User: The target is a HIT domain-containing protein: MDEWRSDRIGSALRGENPTVMARLPGAFAVIGDVQWLPGYCVLLVDREGVGSLTDLEPDERLQYLASMATLGGAVESACRTTDGGFRRLNFEILGNTDEFLHAHVWPRYDWEPAERVTKPVWLYPAEFWTLPSLRLGPQHDRLRSMITTELVRRGAAAVSH
The starting minibinder is: MKLIKLEKIAENYEIFIWKEGDKYYLLLIDKTGKNGSKPMEKFDTKEEALARAEKIKKEIQAQ

Backbone model:
Amino acid sequence: MDEWRSDRIGSALRGENPTVMARLPGAFAVIGDVQWLPGYCVLLVDREGVGSLTDLEPDERLQYLASMATLGGAVESACRTTDGGFRRLNFEILGNTDEFLHAHVWPRYDWEPAERVTKPVWLYPAEFWTLPSLRLGPQHDRLRSMITTELVRRGAAAVSH
Amino acid sequence: MKLIKLEKIAENYEIFIWKEGDKYYLLLIDKTGKNGSKPMEKFDTKEEALARAEKIKKEIQAQ
């Protein structure tokens, strides 16, 4: 059922990744797997075999970064509209576990616990990453749709599912 | 973090309460698809967080 989770880029290329909101230059914008920080999104590179940002040719690298900024603008606009506690975005390109190029766009909020709000999201306890109720679900469809609308306003090609 | 409560209070609603530092936090997980995500709520005491959870539970069960 969830084959796309083990083949994120391939499934996106085939139109079989249900989390893809839109296509951007060199990238797919996808809604994130967890949503306790509402609006979490990921920018996937749009081809196989790219493990890190520096595997891209210099002009492709800049294109990917520009698409990351476009996704950030869309996420911020939608999240500010829906939540007055919106604080800022965190952008992260890691790749240590999932070895393909992807960027995380984390909305951060003033209502986050004081012990967490000034720290990387990855320091949240294991419960936040494992509780099924905190995963992406139909209750997040409205915010996902708002982000997609903002992406299209910024030149992205929406992907229907 | 110290888990205080994780309770399904109705078919599409769950309450998660935990302690961080000297504060208690509550998250209402609303799976109906009718509402947006809810901000975490902060309380000075465990009793206040649990009381808030009971109020939410009563409101939802009265629907």

Expert: All structures and binding changes here are computational predictions, unconfirmed by measurement.

User: Binder loop residue M40 rests against target W111 and P113. Is the M40->V mutant a poorer binder than the starting design, our reference?

Expert: Yes, it is predicted to be poorer. No reliable bound arrangement emerges. Valine is short and branched, so it probably lacks methionine's reach.

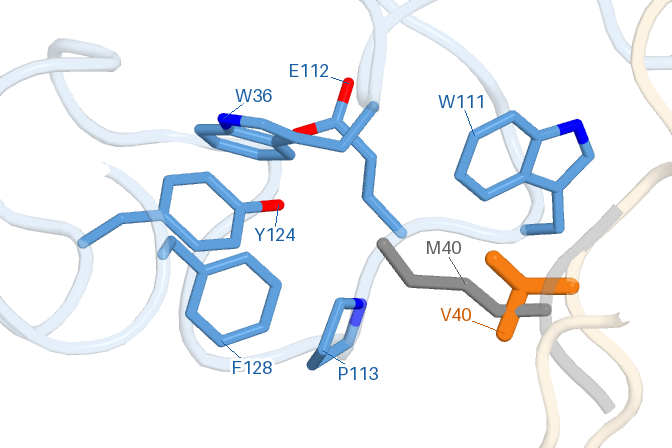
M40->V near target W111 and P113, with the old side chain gray, the new one orange and target residues blue. Each close-up shows one of several predicted models, with close polar atoms joined by dashes; the discussion ignores those that don't recur across predictions.

User: Any binding benefit from M40->L, at that same contact with target W111 and P113?

Expert: None, it's a predicted liability, with no dependable placement. Leucine is similarly bulky and hydrophobic, which suggests that methionine's slender, flexible shape matters.

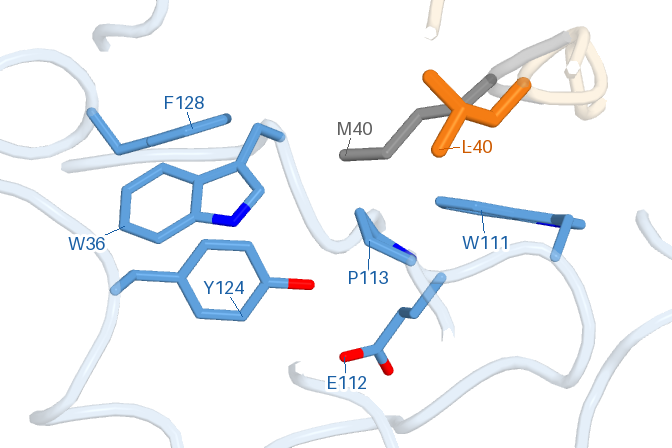
M40->L overlaid on the reference pose, near target W111 and P113.

User: E14, on binder strand 2, hydrogen-bonds to target S133. Assume E14->Y is introduced. Is binding predicted to drop?

Expert: Yes, it's predicted to drop, and the binder's position becomes uncertain. A bulky ring may be unable to reproduce glutamate's hydrogen bond.

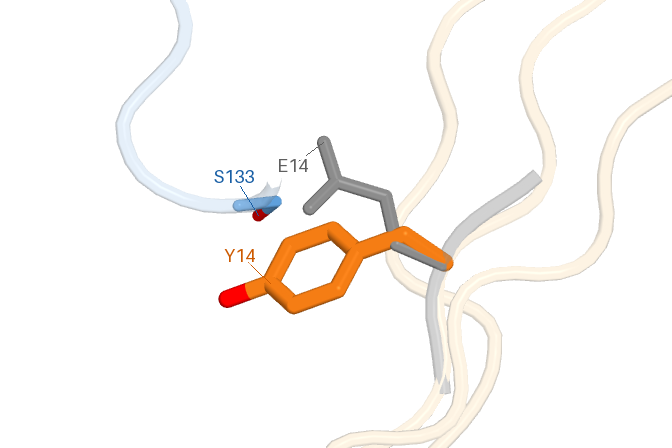
E14->Y overlaid on the reference pose, near target S133.

User: L6, on binder strand 1, only grazes target L131. Claim: the L6->H mutant and the reference bind about equally. True or false?

Expert: False; the mutant is predicted to bind far better and becomes the reference. H6 merely brushes target S133, but binder M1 gains target P113, R116 and Y124 while losing E127. Binder F16 loses target F128, and binder I29 eases off target S133. Histidine's own contacts don't explain the gain, which may come indirectly from the resettling of M1.

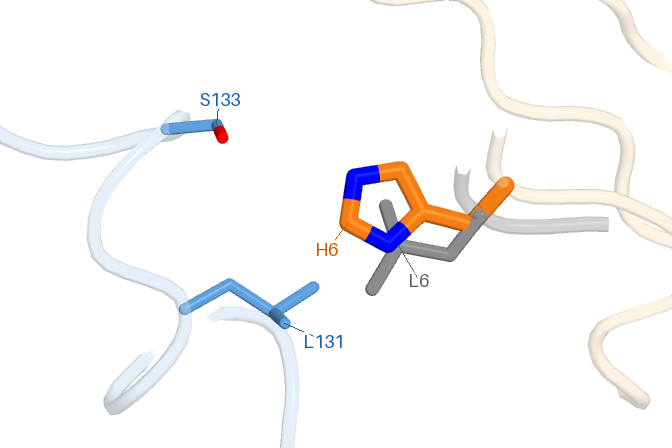
L6->H with target L131 and S133.

User: Binder E20, on strand 2, forms a salt bridge with target R116 and lies against the target's like-charged E115. Binder I29, on strand 3, skims target S133 and L134. Is the mutant with E20->A and I29->A a poorer binder?

Expert: Yes, far poorer in the prediction. The binder shifts: A20 has no lasting contact, A29 meets target W111, and binder F16 loses target S133. Removing the salt bridge plausibly hurts, but the two swaps can't be separated.

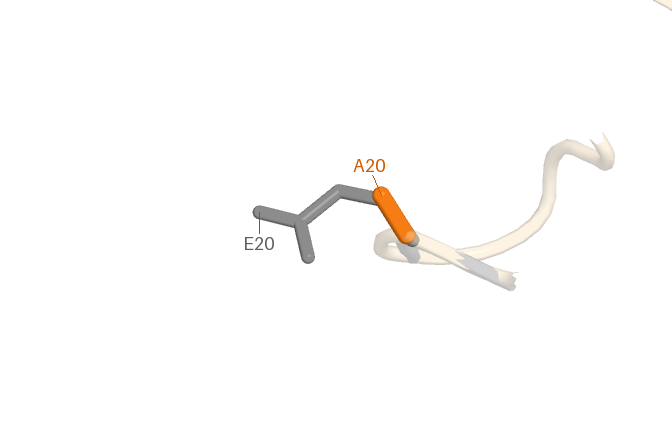
E20->A, with the reference binder overlaid on the new pose.

User: Binder loop residue P39 sits against target W111. Any benefit from P39->Y?

Expert: None, it's a large predicted liability, and no convincing complex forms. Proline's compact ring probably fits against the tryptophan while holding the loop in shape.

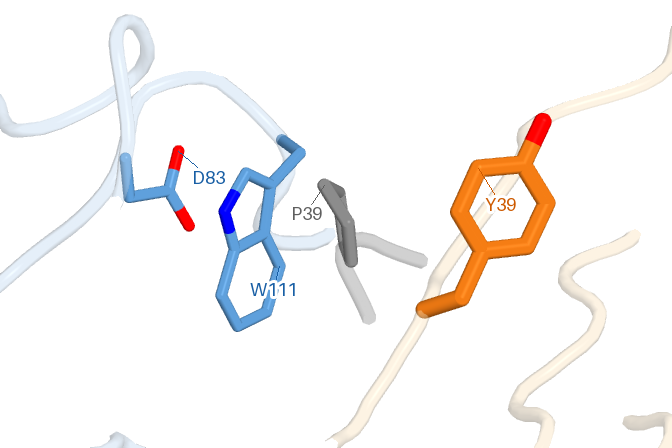
P39->Y overlaid on the reference pose, near target D83 and W111.

User: W18, on binder strand 2, leans on target F128, while D30, on strand 3, just reaches target Q139. Assume W18->T and D30->T are introduced. Is binding predicted to drop?

Expert: Yes, it's predicted to drop sharply, leaving the pose unresolved. Threonine likely can't replace the broad aromatic surface, though the swap at D30 may contribute.

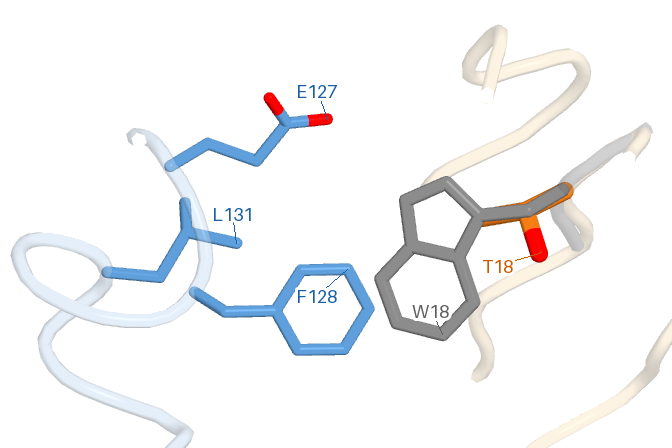
W18->T overlaid on the reference pose, near target E127, F128 and L131.

User: Binder E20 pairs with target R116, and binder loop residue S37 touches target P38. Claim: the mutant with E20->Y and S37->V binds about as well as the reference. True or false?

Expert: False; it is predicted to bind far worse, with no trustworthy placement. Tyrosine can't form the salt bridge, a plausible cause, but valine's share is unknown.

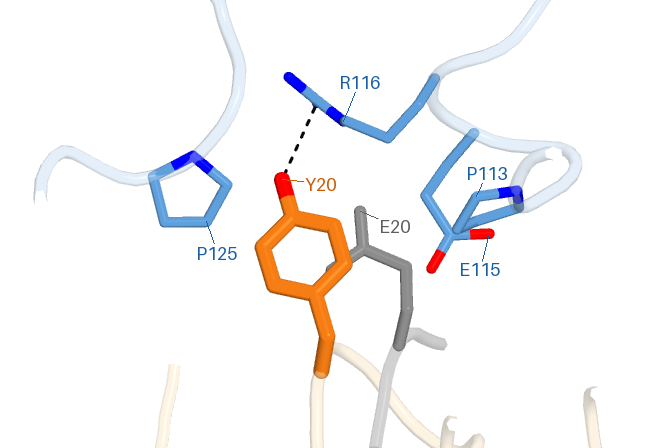
E20->Y with target P113, E115 and R116.

User: Back to binder W18, against target F128, and binder D30, just reaching target Q139. Is the mutant with W18->F and D30->Q a poorer binder?

Expert: Yes, it is computed to be far poorer, although both contacts survive. Binder I29 even settles against target L134, while binder G36 and S37 gain hydrogen bonds to the backbones of target Q139 and Q35, respectively. Binder Y25, however, loses its bond to the backbone of target A114. That loss or the smaller ring may matter, but the contacts don't readily explain so large a drop.

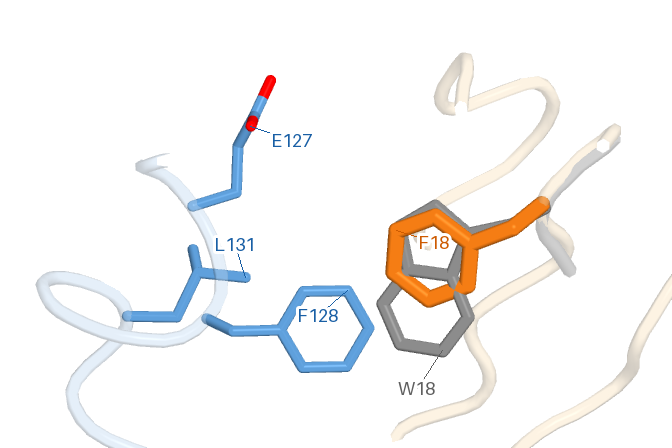
W18->F with target E127, F128 and L131.

User: Binder M1, in the terminal loop, nestles among target P113, R116, Y124, P125 and F128. Binder Y25, on strand 3, touches target P113 and hydrogen-bonds to the backbone of target A114. Any benefit from M1->V with Y25->E?

Expert: None, the pair is a large predicted liability, without a clear binding mode. Valine may be too short to span that patch, and glutamate gives up the ring while adding charge near target E115. Either could be responsible.

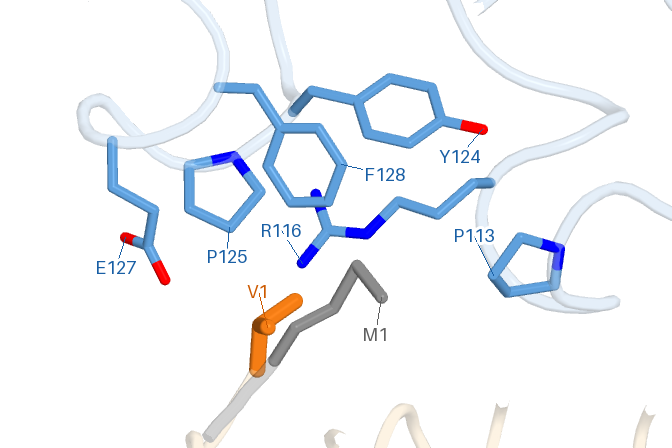
M1->V overlaid on the reference pose, near target P113, R116, Y124, P125 and F128.

User: Binder E20 contacts target E115 and R116, and binder S37 meets target P38. Assume E20->D and S37->P are introduced. Is binding predicted to drop?

Expert: No, it's predicted to rise, so both swaps join H6 in the reference. D20 keeps the salt bridge to target R116 and the contact with E115, and adds target P113. P37 keeps target P38 and adds target H140. The shorter acid may fit more snugly, and proline may stiffen the loop, but neither can be credited alone.

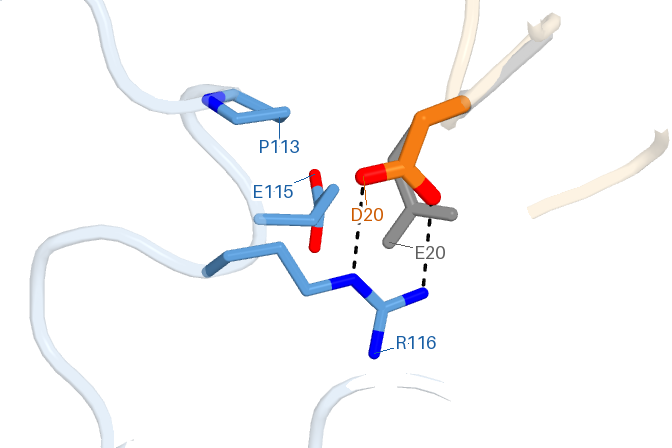
E20->D with target P113, E115 and R116.

User: In this reference, binder W18 rests on target F128 and hydrogen-bonds to target E127. Claim: the W18->R mutant binds about equally. True or false?

Expert: False; its predicted binding is far worse. R18 still touches target F128, but the hydrogen bond disappears, and binder M40 loses its own contact with F128. The site seems to prefer tryptophan's wide, rigid ring to a flexible, charged chain.

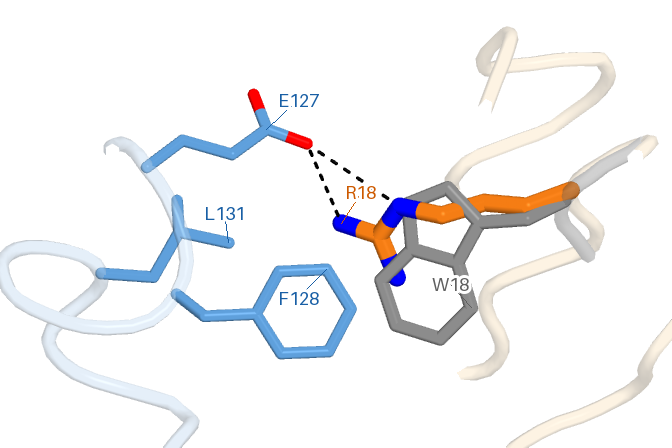
W18->R with target E127, F128 and L131.

User: Binder M40 now touches target W111, P113 and F128. Is the M40->L mutant a poorer binder than this reference?

Expert: Yes, far poorer by prediction, and it can't be placed reliably. As before, a branched side chain probably can't thread between those rings as methionine does.

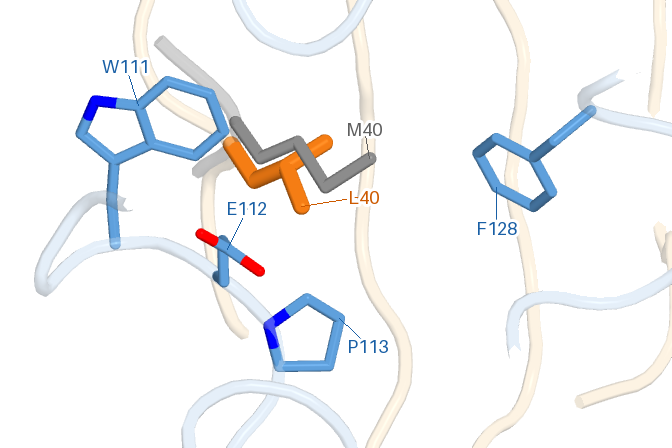
M40->L with target W111, P113 and F128.

User: Binder Y25 still lies on target P113 and bonds to the backbone of target A114. Any benefit from Y25->K?

Expert: None, it's a predicted liability. K25 makes no stable contact, and the binder docks differently. Lysine can donate hydrogen bonds but lacks the flat ring that likely anchors this position against the proline.

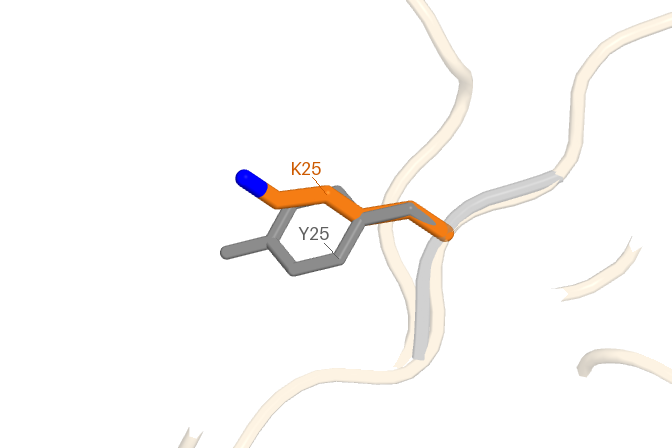
Y25->K, with the reference binder overlaid on the new pose.

User: In the binder's loops, K31 lightly touches target P138 and Q139, and P39 sits against target W111. Assume K31->Y and P39->R are introduced. Is binding predicted to drop?

Expert: Yes, it's predicted to drop steeply, with no well-defined complex. Losing proline is the likelier cause, given the P39->Y result, though K31->Y may add to it.

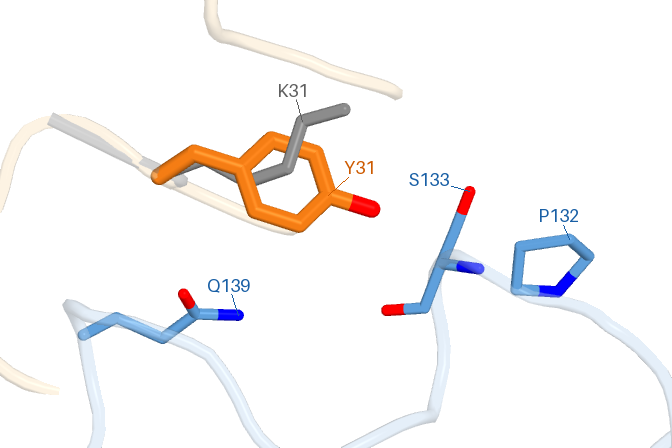
K31->Y overlaid on the reference pose, near target P132, S133 and Q139.

User: Binder I29 only skims target S133, L134 and Q139. Claim: the I29->N mutant and the reference bind about equally. True or false?

Expert: False; the mutant is predicted to bind far worse. It adopts another pose, where N29 hydrogen-bonds to the backbone of target M21 and touches target A22 and V152. Isoleucine's light contacts don't explain this. It may support the binder's own sheet, which suits a branched hydrophobic residue better than asparagine.

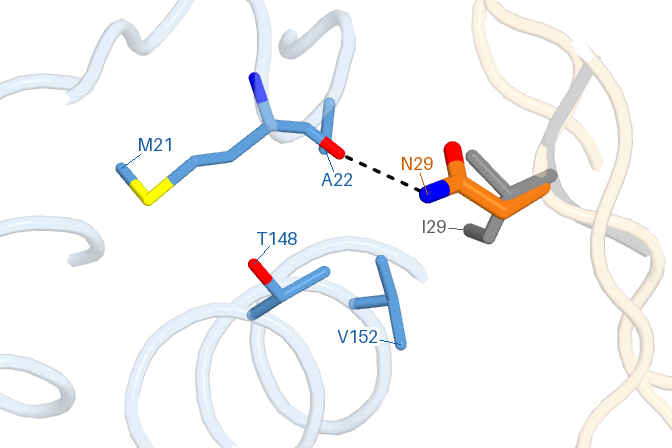
I29->N near target M21, A22 and V152, with the reference binder overlaid on the new pose.

User: L27, on binder strand 3, grazes target L134. Any benefit from L27->V?

Expert: None, it's a predicted liability. V27 has no persistent target contact, and binder M40 loses target F128, although binder W18 gains packing against target E127 and L131. The shorter side chain may leave a gap that unsettles its neighbors.

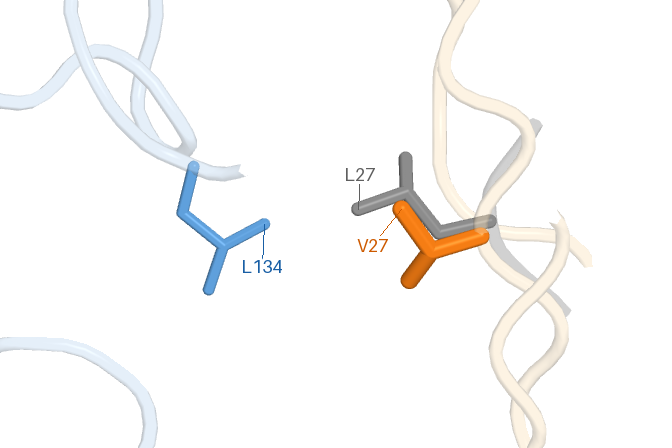
L27->V with target L134.

User: Return to binder Y25, with its hold on target P113 and the A114 backbone. Is the Y25->V mutant a poorer binder?

Expert: Yes, it is predicted to be poorer. V25 keeps target P113 but loses the hydrogen bond. Binder D20 loses target P113 and binder M40 loses target F128, while binder K42 gains a hydrogen bond to the backbone of target E112. Hydrophobic contact alone seems insufficient here.

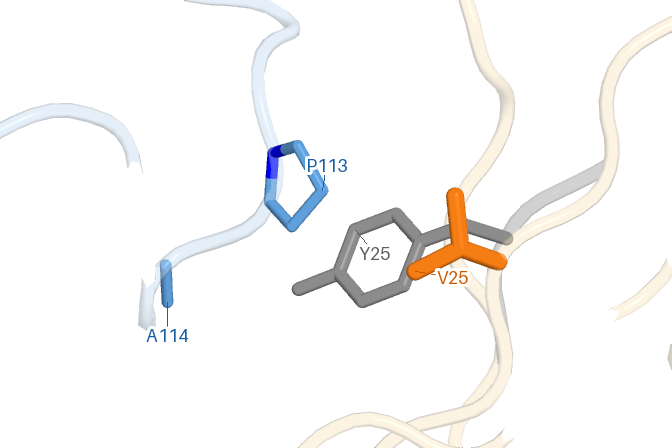
Y25->V with target P113 and A114.

User: Which design ranks best overall?

Expert: The one carrying L6->H, E20->D and S37->P, which has a confidently modelled interface and is predicted to bind far better than the start: MKLIKHEKIAENYEIFIWKDGDKYYLLLIDKTGKNGPKPMEKFDTKEEALARAEKIKKEIQAQ

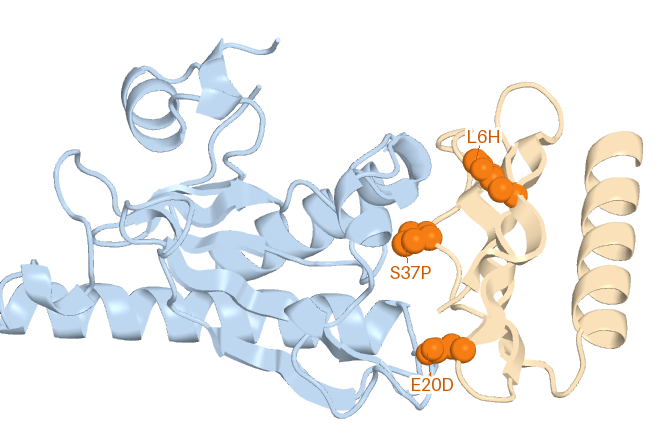
The whole final complex, with the target pale blue, the binder pale orange and side chains that differ from the start as orange spheres.

User: What does this target want from a binder?

Expert: The predictions favor close packing against the target's aromatic and proline rings, especially W111, P113 and F128. On the binder, that means flexible methionine at 40, compact proline at 39, tryptophan at 18, and tyrosine at 25, whose ring comes with a hydrogen bond to the target backbone. Binder M1 covers a broad patch too, though its contribution isn't isolated. Binder E14 hydrogen-bonds to target S133, and binder F16 lies against target L131 and S133.

They also favor histidine at binder position 6, and the combination of a short acid at 20, facing target R116, with proline at 37, beside target P38 and H140. Hydrophobic L27 and I29 on the binder appear worth keeping despite their light contacts.

The binder swaps to avoid, by these predictions, are branched residues at 40, tyrosine at 14, a shorter chain at 27, a polar one at 29, and the loss of the rings at 18, 25 or 39. Removing the acid at 20 also looks risky, though that evidence comes only from paired swaps.